# Substitutions in a minibinder against beta-hydroxyacyl-ACP dehydratase

The target is beta-hydroxyacyl-ACP dehydratase from Bacteroidota.

Target sequence: MTKKEIHTKIREMRFILLDRIDELAISRYASGVKCVSMTDDIFNHHFPGYPIMPGSLIMEGLAQLSGVLFEYSLLKKGHTHKRAVLTLVNRMKFRRVVVPGDKLEYKSEVKVFYPDEYAVATVTAMCDGELCAEGELMYGFLDILDSRLKQTSLELIEEALKNTKITTIE

Starting binder sequence: SRAYELAVEFVAKQLGISPDEVRELVKEAIESLKNGSDEENPEFAYEFLRLFFNALVIAKYYSQ

The two are predicted to dock like this:
């Protein structure tokens, strides 16, 4: 596999555990969905004849949603040189087993947002009106020195959000 | 460490490459961001490390 092919796959994977983002309120919250399917490649080894969505992949989807929330909020507030990187998972609790056929409804709500220091989101995953997971995700910020990254990241984020209801800070 | 190996395995599976290839990409991406890339792909280094650090941080949580 060439580096170009690997890079394309990495960009596609940014949202592979998050099927869509329905709403993003800048610096406040975001919501999204992951529909769990038997055809998802994760069930080949977890577990034959007993497919369960791993908690680590639920956390990955919540991290993808929260990452977009913070990065788009940084962009719209003029911090175009910054990128959000997950630094800590805290108090993550799994309340229900998730299986193929389940629709996971994710929400990420800003708890703390200091663009020059760090940010924290409280996150939940709901399925059939039941709480499946809840916890906190902490993000740090990287300063991007290469101007090529600033433009490319903007285009990627805007493509991911083109069908999203965007709400500005009130 | 255990979290590092879990992250390597997760990323290897997601990208369809070997764990050794993932380890090499981690080293290359870190070097690229620290020393400035002589490659035309600074996006690759950041995008790859973002993916890897997500996996690593989540794996650390499961390993405690």
């Amino acid at each position: 596999m060439t580096k170009k092919e690997i890079h394309t796959k990495i960009r596609e994977m940014r949202f592979i555990l998050l099927d869509r983002i329905d709403e993003l309120a800048i610096s406040r919250y975001a919501s999204g969905v992951k529909c769990v399917s038997m055809t998802d490649d994760i069930f080949n080894h977890h577990f034959p004849g007993y497919p369960i969505m791993p908690g680590s992949l639920i956390m990955e989807g919540l991290a993808q949603l929260s990452g977009v929330l913070f990065e788009y909020s940084l962009l719209k507030k003029g911090h175009t040189h910054k990128r959000a990187v997950l630094t800590l998972v805290n108090r993550m609790k799994f309340r229900r087993v998730v299986v193929p056929g389940d629709k996971l409804e994710y929400k990420s709500e800003v708890k703390v947002f200091y663009p020059d220091e760090y940010a924290v989101a409280t996150v939940t995953a709901m399925c059939d009106g039941e709480l499946c997971a809840e916890g906190e995700l902490m993000y740090g910020f990287l300063d991007i020195l290469d101007s090529r990254l600033k433009q490319t990241s903007l285009e990627l984020i805007e493509e991911a959000l083109k069908n999203t209801k965007i709400t500005t800070i009130e | 460490s255990r979290a590092y190996e879990l992250a390597v395995e997760f990323v290897a599976k997601q990208l369809g490459i070997s764990p050794d290839e993932v380890r090499e990409l981690v080293k290359e991406a870190i070097e690229s961001l620290k020393n400035g890339s002589d490659e035309e792909n600074p996006e690759f280094a950041y995008e790859f490390l973002r993916l890897f650090f997500n996996a690593l941080v989540i794996a650390k949580y499961y390993s405690q």

All structures, and all effects on binding, are computed rather than measured.

## Glycine 16 to tryptophan and tyrosine 61 to threonine

The first step introduces Trp16 and Thr61, and predicted binding falls far below that of the starting design, which remains the reference. Binder Tyr61 originally rests against target Met59, Val89, Asn90 and Met92, while Gly16, in a loop, only grazes the target. The variant cannot be placed reliably, so its contacts are unknown. Losing the ring or the flexible glycine could be responsible.

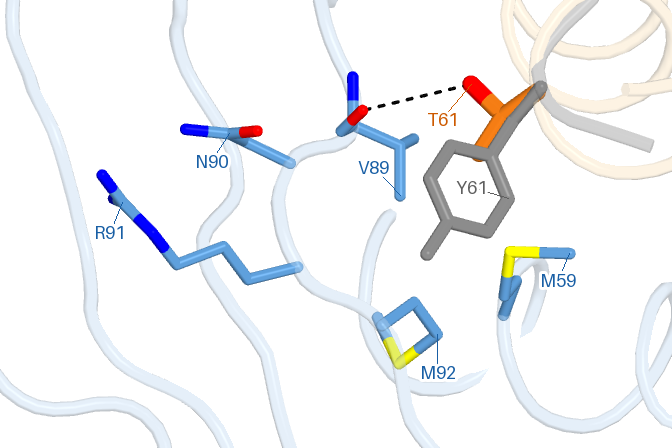
Tyrosine 61 to threonine, with the old side chain gray, the new one orange, and target residues including Met59, Val89 and Met92 blue. Throughout, dashed lines are the polar contacts of just the one model drawn; the text follows the consensus of the predictions, so the two can differ.

## Leucine 51 to isoleucine and asparagine 54 to leucine

Placing Ile51 and Leu54 in the binder's third helix is predicted to be harmful, and neither is kept. Position 51 adds target Ile10 to its contact with Met13, and position 54 stays on target Leu86. Nearby, binder Phe53 and Ile58 lose target Val85 and Leu86 respectively, suggesting that the helix sits less well.

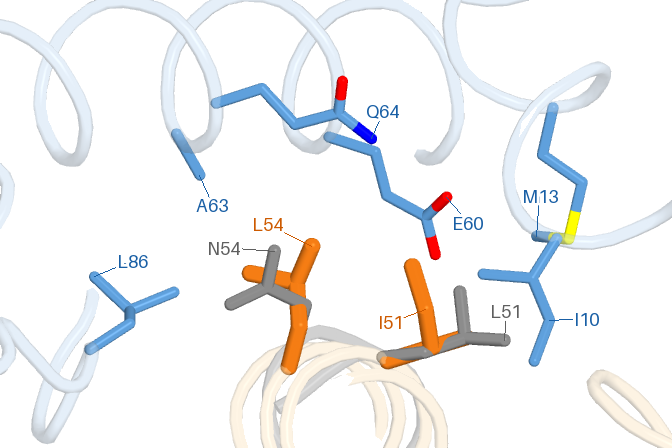
Leucine 51 to isoleucine and asparagine 54 to leucine, with target Ile10, Met13 and Leu86.

## Tyrosine 46 to phenylalanine

With Phe46, predicted binding is essentially unchanged, and the reference stands. Removing the hydroxyl costs a hydrogen bond to target Glu71, but the ring stays against target Arg83 and trades Leu142 for Ile144 and Leu149. The hydrogen bond appears dispensable.

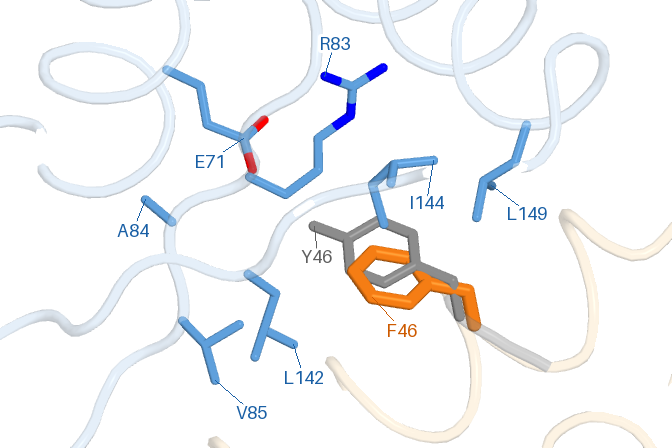
Tyrosine 46 to phenylalanine, with target Glu71, Arg83, Ile144 and Leu149.

## Arginine 50 to glutamine

Gln50 is predicted to be harmless but offers no advantage, so it is not adopted. Binder Arg50, on the third helix, lies against the similarly positive target Arg14, whereas glutamine only brushes target Glu71 and Arg83. Relieving that repulsion is apparently not enough to help.

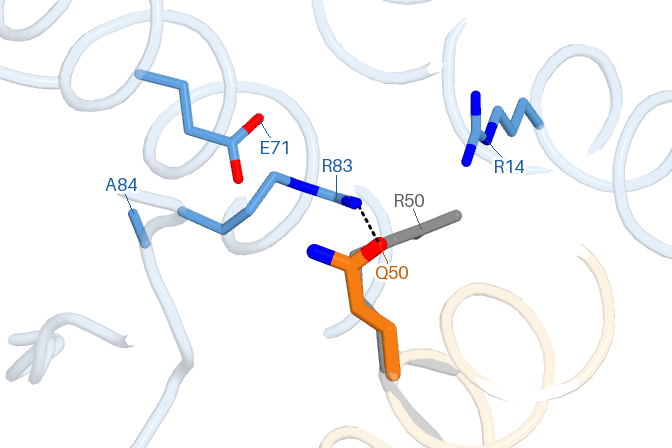
Arginine 50 to glutamine, with target Arg14, Glu71 and Arg83.

## Glutamate 28 to arginine and phenylalanine 44 to alanine

When Arg28 and Ala44 enter together, computed binding goes down, and both are discarded. On the binder's second helix, a salt bridge from Glu28 to target Lys3 becomes a pairing of positive charges. On the third, Phe44 covers target Ile6, His7 and Ile10, while alanine reaches only His7. Either loss could explain the result.

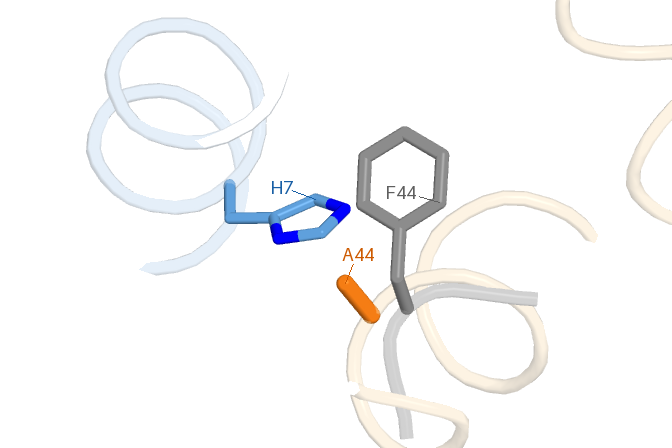
Phenylalanine 44 to alanine beside target His7, with the old binder superimposed on the new pose.

## Glutamate 47 to asparagine

Substituting Asn47 reduces predicted binding, so glutamate stays. Binder Glu47, on the third helix, forms a salt bridge with target Arg11 that a shorter, neutral amide cannot reproduce. This is a plausible cause, although the variant has no dependable modelled position from which to confirm it.

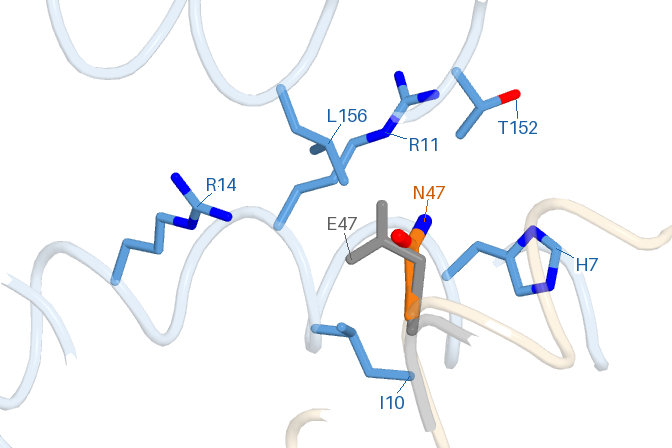
Glutamate 47 to asparagine, with target His7, Arg11 and Arg14.

## Tyrosine 61 to phenylalanine

Phe61 leaves computed binding about level, and the reference keeps tyrosine. Near the end of the binder's third helix, the ring still meets target Met59, Val89 and Met92, but loses Asn90 and a hydrogen bond to the Met92 backbone. Packing against this nonpolar patch seems to matter more than the hydroxyl.

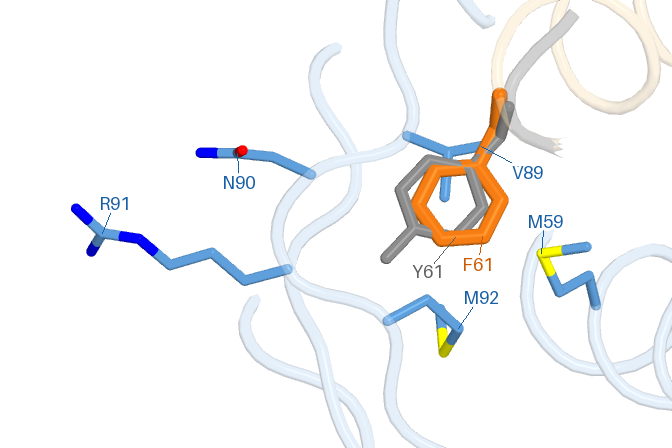
Tyrosine 61 to phenylalanine, with target Met59, Val89, Asn90 and Met92.

## Arginine 50 to glutamate

Glu50 is predicted to be helpful, and this design becomes the reference. Reversing the charge turns the repulsion with target Arg14 into a salt bridge, despite the nearby negative charge of target Glu71. Binder Phe44 also gains target Lys3, and binder Tyr46 gains target Ile144 and Leu149. Since neutral glutamine makes no difference, the new attraction is the likely source of the gain.

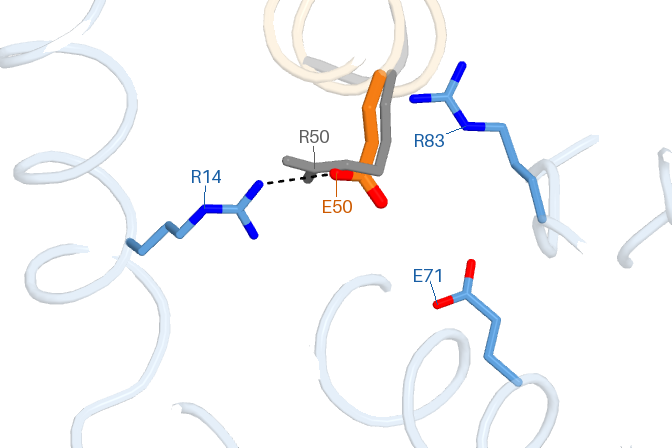
Arginine 50 to glutamate, with target Arg14, Glu71 and Arg83.

## Leucine 15 to glutamate and glutamate 47 to tryptophan

With Glu15 and Trp47, computed binding goes down sharply, and the pair is rejected. In the reference, binder Leu15 lies on target Lys9 and Ile10, and binder Glu47 bonds with target His7 and Arg11. The variant shifts on the surface, bringing Glu15 to target Met13 and Trp47 to target Phe15 and Ile16. Placing charge at a packing site and bulk at a charged site may each contribute to that displacement.

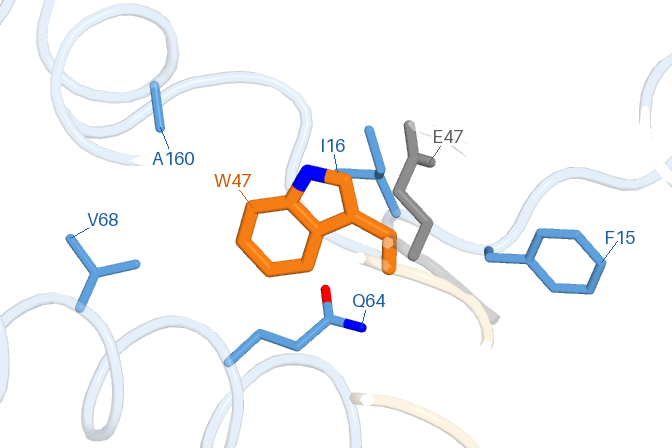
Glutamate 47 to tryptophan beside target Phe15 and Ile16, with the old binder superimposed on the new pose.

## Proline 42 to leucine and tyrosine 62 to glutamate

Together, Leu42 and Glu62 improve predicted binding, and both are carried forward. They lie at opposite ends of the binder's third helix. Pro42 rests on target Arg148 and Leu149, which leucine only skims. Glu62 keeps target Met59 but gives up tyrosine's contacts with target Gly55 and Ser56, including a backbone hydrogen bond. Binder Asn41 gains a hydrogen bond to target Lys3, but the contacts do not readily explain the improvement.

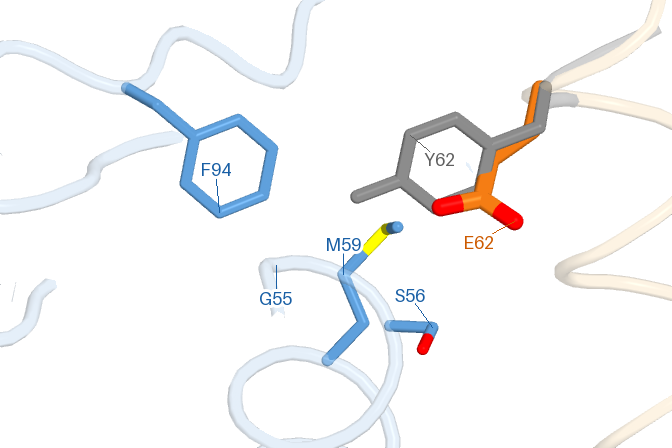
Tyrosine 62 to glutamate, with target Gly55, Ser56 and Met59.

## Glutamate 47 to aspartate

Shortening the side chain to Asp47 is predicted to be harmful, and the reference is retained. Aspartate preserves the hydrogen bond to target His7 and the salt bridge with Arg11, and adds a bridge to Arg83. However, it no longer packs against target Arg11 or Leu156, suggesting that length matters here as well as charge.

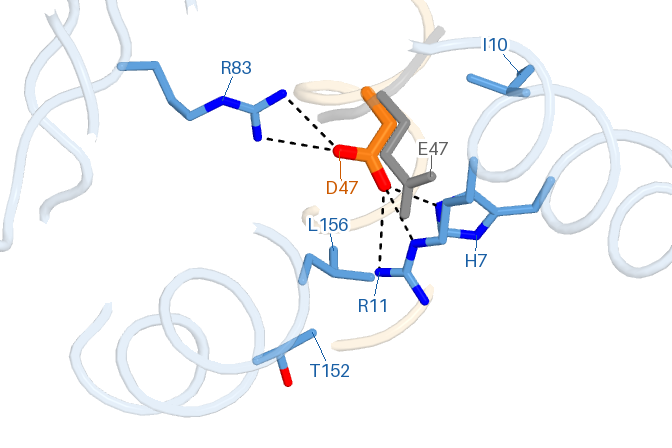
Glutamate 47 to aspartate, with target His7, Arg11, Arg83 and Leu156.

## Leucine 51 to isoleucine

On its own, Ile51 lowers computed binding and is set aside. As in the earlier paired step, it touches target Ile10 and Met13, where leucine meets only Met13. The contacts do not account for the decline, although branching next to the backbone generally makes isoleucine less suited to a helix.

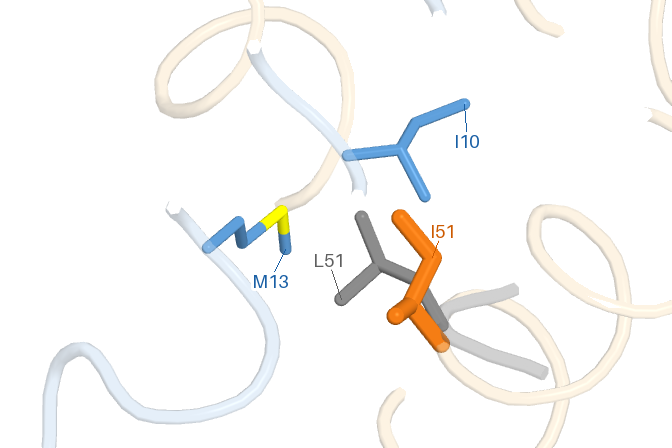
Leucine 51 to isoleucine, with target Ile10 and Met13.

## Asparagine 54 to threonine and glutamate 62 to tyrosine

This step combines Thr54 with a return to Tyr62, and predicted binding is reduced, leaving the reference in place. Tyrosine recovers its contacts with target Gly55 and Ser56. Threonine only grazes target Leu86, against which asparagine packs. Looser packing at binder position 54 or the loss of Glu62 could be responsible.

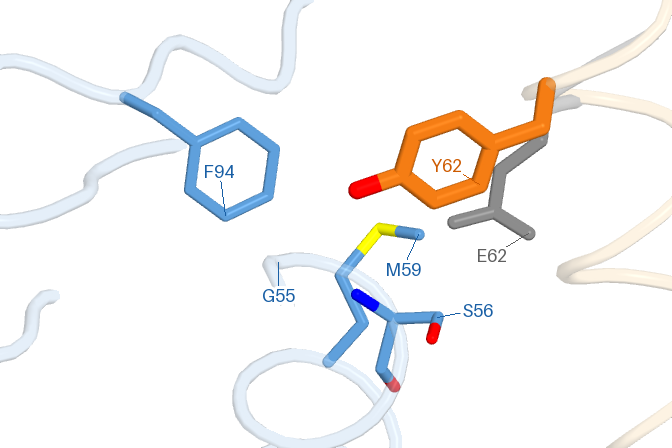
Glutamate 62 to tyrosine, with target Gly55, Ser56 and Met59.

## Phenylalanine 10 to arginine and glutamate 43 to alanine

With Arg10 and Ala43, computed binding goes up, giving a new reference. On the binder's first helix, Phe10 contacts target Leu57 and Glu60, whereas arginine just reaches Ser56. Binder Gln14 now forms a hydrogen bond to target Glu60. Ala43 gives up a salt bridge with target Arg11 and a hydrogen bond to Thr152, but also removes a negative charge near target Glu155. That relief and the new bond may outweigh the losses, though neither substitution can be credited alone.

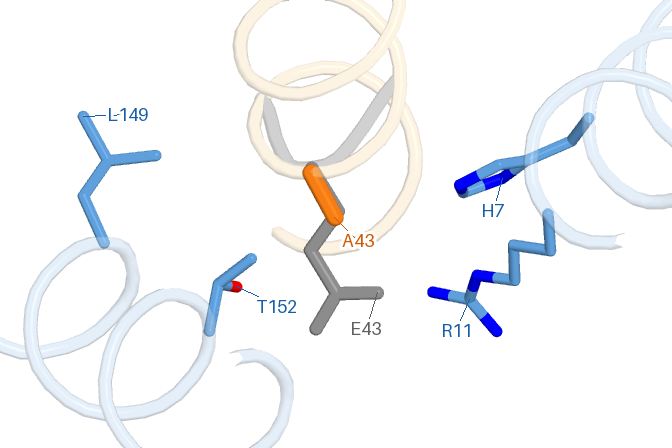
Glutamate 43 to alanine, with target His7, Arg11, Leu149 and Thr152.

## Glutamate 47 to glutamine and isoleucine 58 to tryptophan

The combination of Gln47 and Trp58 is predicted to be harmful and is dropped. Glutamine keeps target Leu156 but loses the hydrogen bond to His7 and the salt bridges with Arg11 and Arg14. Tryptophan exchanges target Glu60 for Val89, Met92 and Phe94, while binder Gln14 and Asn41 lose their hydrogen bonds to the target. The missing charge is a plausible cause, but the larger ring may contribute.

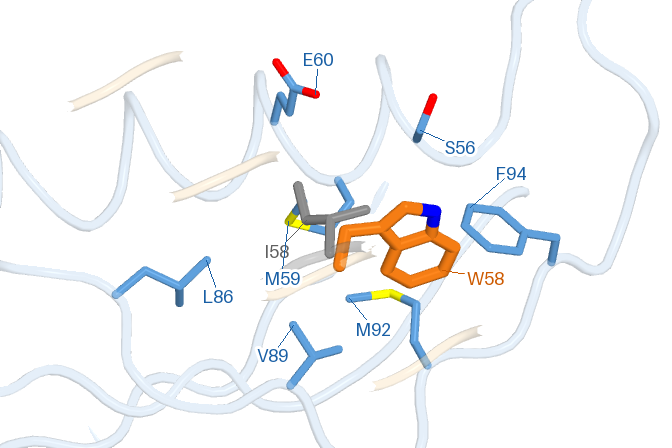
Isoleucine 58 to tryptophan, with target Ser56, Met59, Glu60, Met92 and Phe94.

## Tyrosine 46 to tryptophan

Enlarging the ring to Trp46 has little effect on predicted binding, so tyrosine is kept. Tryptophan retains the backbone hydrogen bond with target Arg83 and packing against Arg83, Ile144, Leu149, Thr152 and Ser153. It loses the other hydrogen bond to Arg83 and the contact with target Leu156. As with phenylalanine, the site seems to accept a different aromatic ring.

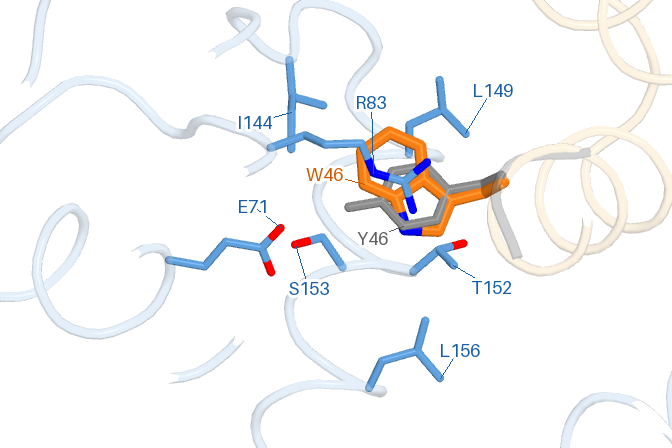
Tyrosine 46 to tryptophan, with target Arg83, Ile144, Leu149 and Thr152.

## Valine 57 to alanine and tyrosine 61 to glutamate

Introducing Ala57 and Glu61 reduces predicted binding, and neither is adopted. Alanine stays on the target strand at Leu86 and Thr87 but no longer reaches Leu88. Glutamate keeps target Val89 and Met92, including the backbone hydrogen bond, while losing Asn90. Binder Tyr46 also loses its backbone bond with target Arg83. Thinner nonpolar packing at either substituted position may underlie the decline.

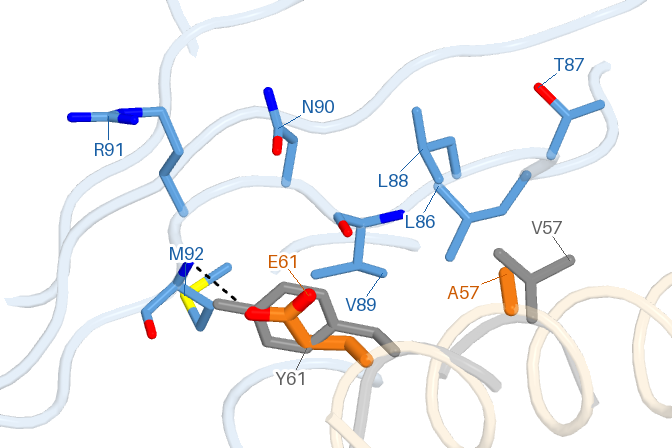
Valine 57 to alanine and tyrosine 61 to glutamate, with target Leu86 through Met92.

## Aspartate 38 to serine and glutamate 39 to proline

Ser38 and Pro39 are predicted to be harmless together, with no gain over the reference, which stays. Where a binder loop enters the third helix, Asp38 brushes target Arg148 and Glu39 rests against it. Serine makes no lasting contact and proline only a marginal one, so the original contacts probably contribute little.

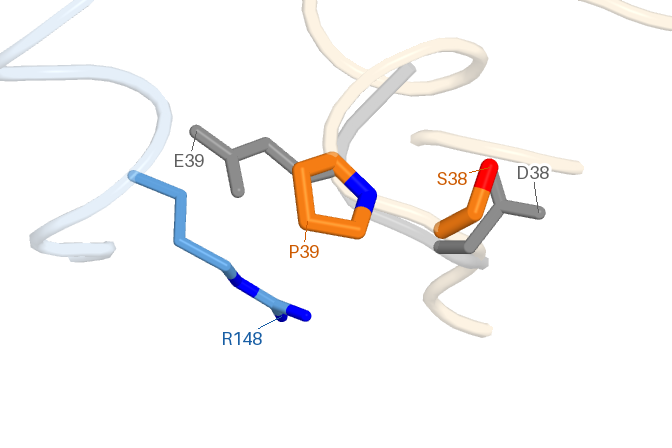
Aspartate 38 to serine and glutamate 39 to proline, with target Arg148.

## Aspartate 38 to tyrosine and tyrosine 46 to methionine

With Tyr38 and Met46, computed binding goes down, and the reference holds. Tyr38, like aspartate, hardly engages target Arg148. Methionine loses the hydrogen bonding to target Arg83 and packing against Ile144 and Leu156. Binder Ser37 and Asn41 also lose hydrogen bonds, and new salt bridges from binder Glu28 and Glu50 apparently fail to compensate. Removing the ring at position 46 is the likelier cause, though it is not isolated.

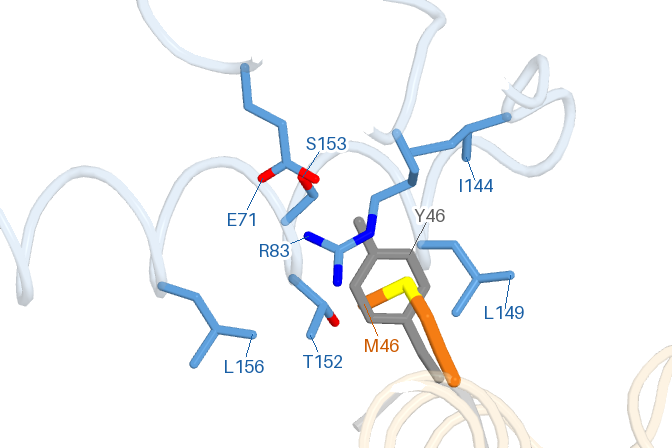
Tyrosine 46 to methionine, with target Arg83, Ile144, Leu149 and Leu156.

## The resulting design and what the predictions favor

The best design carries phenylalanine 10 to arginine, proline 42 to leucine, glutamate 43 to alanine, arginine 50 to glutamate and tyrosine 62 to glutamate. Its predicted binding is greatly improved over the start, and its interface is modelled with confidence.

Final binder sequence: SRAYELAVERVAKQLGISPDEVRELVKEAIESLKNGSDEENLAFAYEFLELFFNALVIAKYESQ

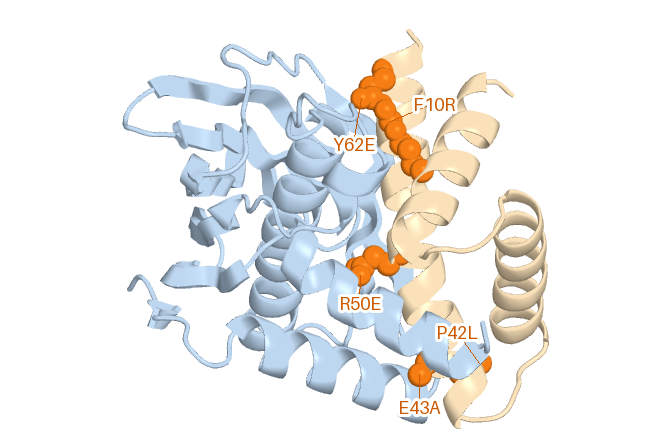
The whole final complex, with the target pale blue, the binder pale orange and side chains that differ from the start as orange spheres.

The predictions favor a binder whose third helix presents negative charge to the target's His7, Arg11 and Arg14. Glutamate is preferred at binder positions 47 and 50. At position 50, neutralizing the positive charge brings no benefit, and at position 47 even aspartate falls short.

Around this charged center, the models favor aromatic and aliphatic packing. Binder Leu15, Phe44 and Phe48 cover the target helix around Ile10, and an aromatic ring at position 46 lies against target Arg83 and Leu149. Binder Asn54, Val57, Ile58 and an aromatic residue at position 61 cover target Met59 and the stretch from Leu86 to Met92. Much of this evidence comes from paired substitutions, as does the support for binder Leu42 with Glu62 and Arg10 with Ala43.

The predictions disfavor shortening or neutralizing binder Glu47 and replacing Leu51 with isoleucine. Less certainly, they argue against shrinking Phe44 or Val57, placing a negative charge at position 15, and removing the rings at positions 46 and 61.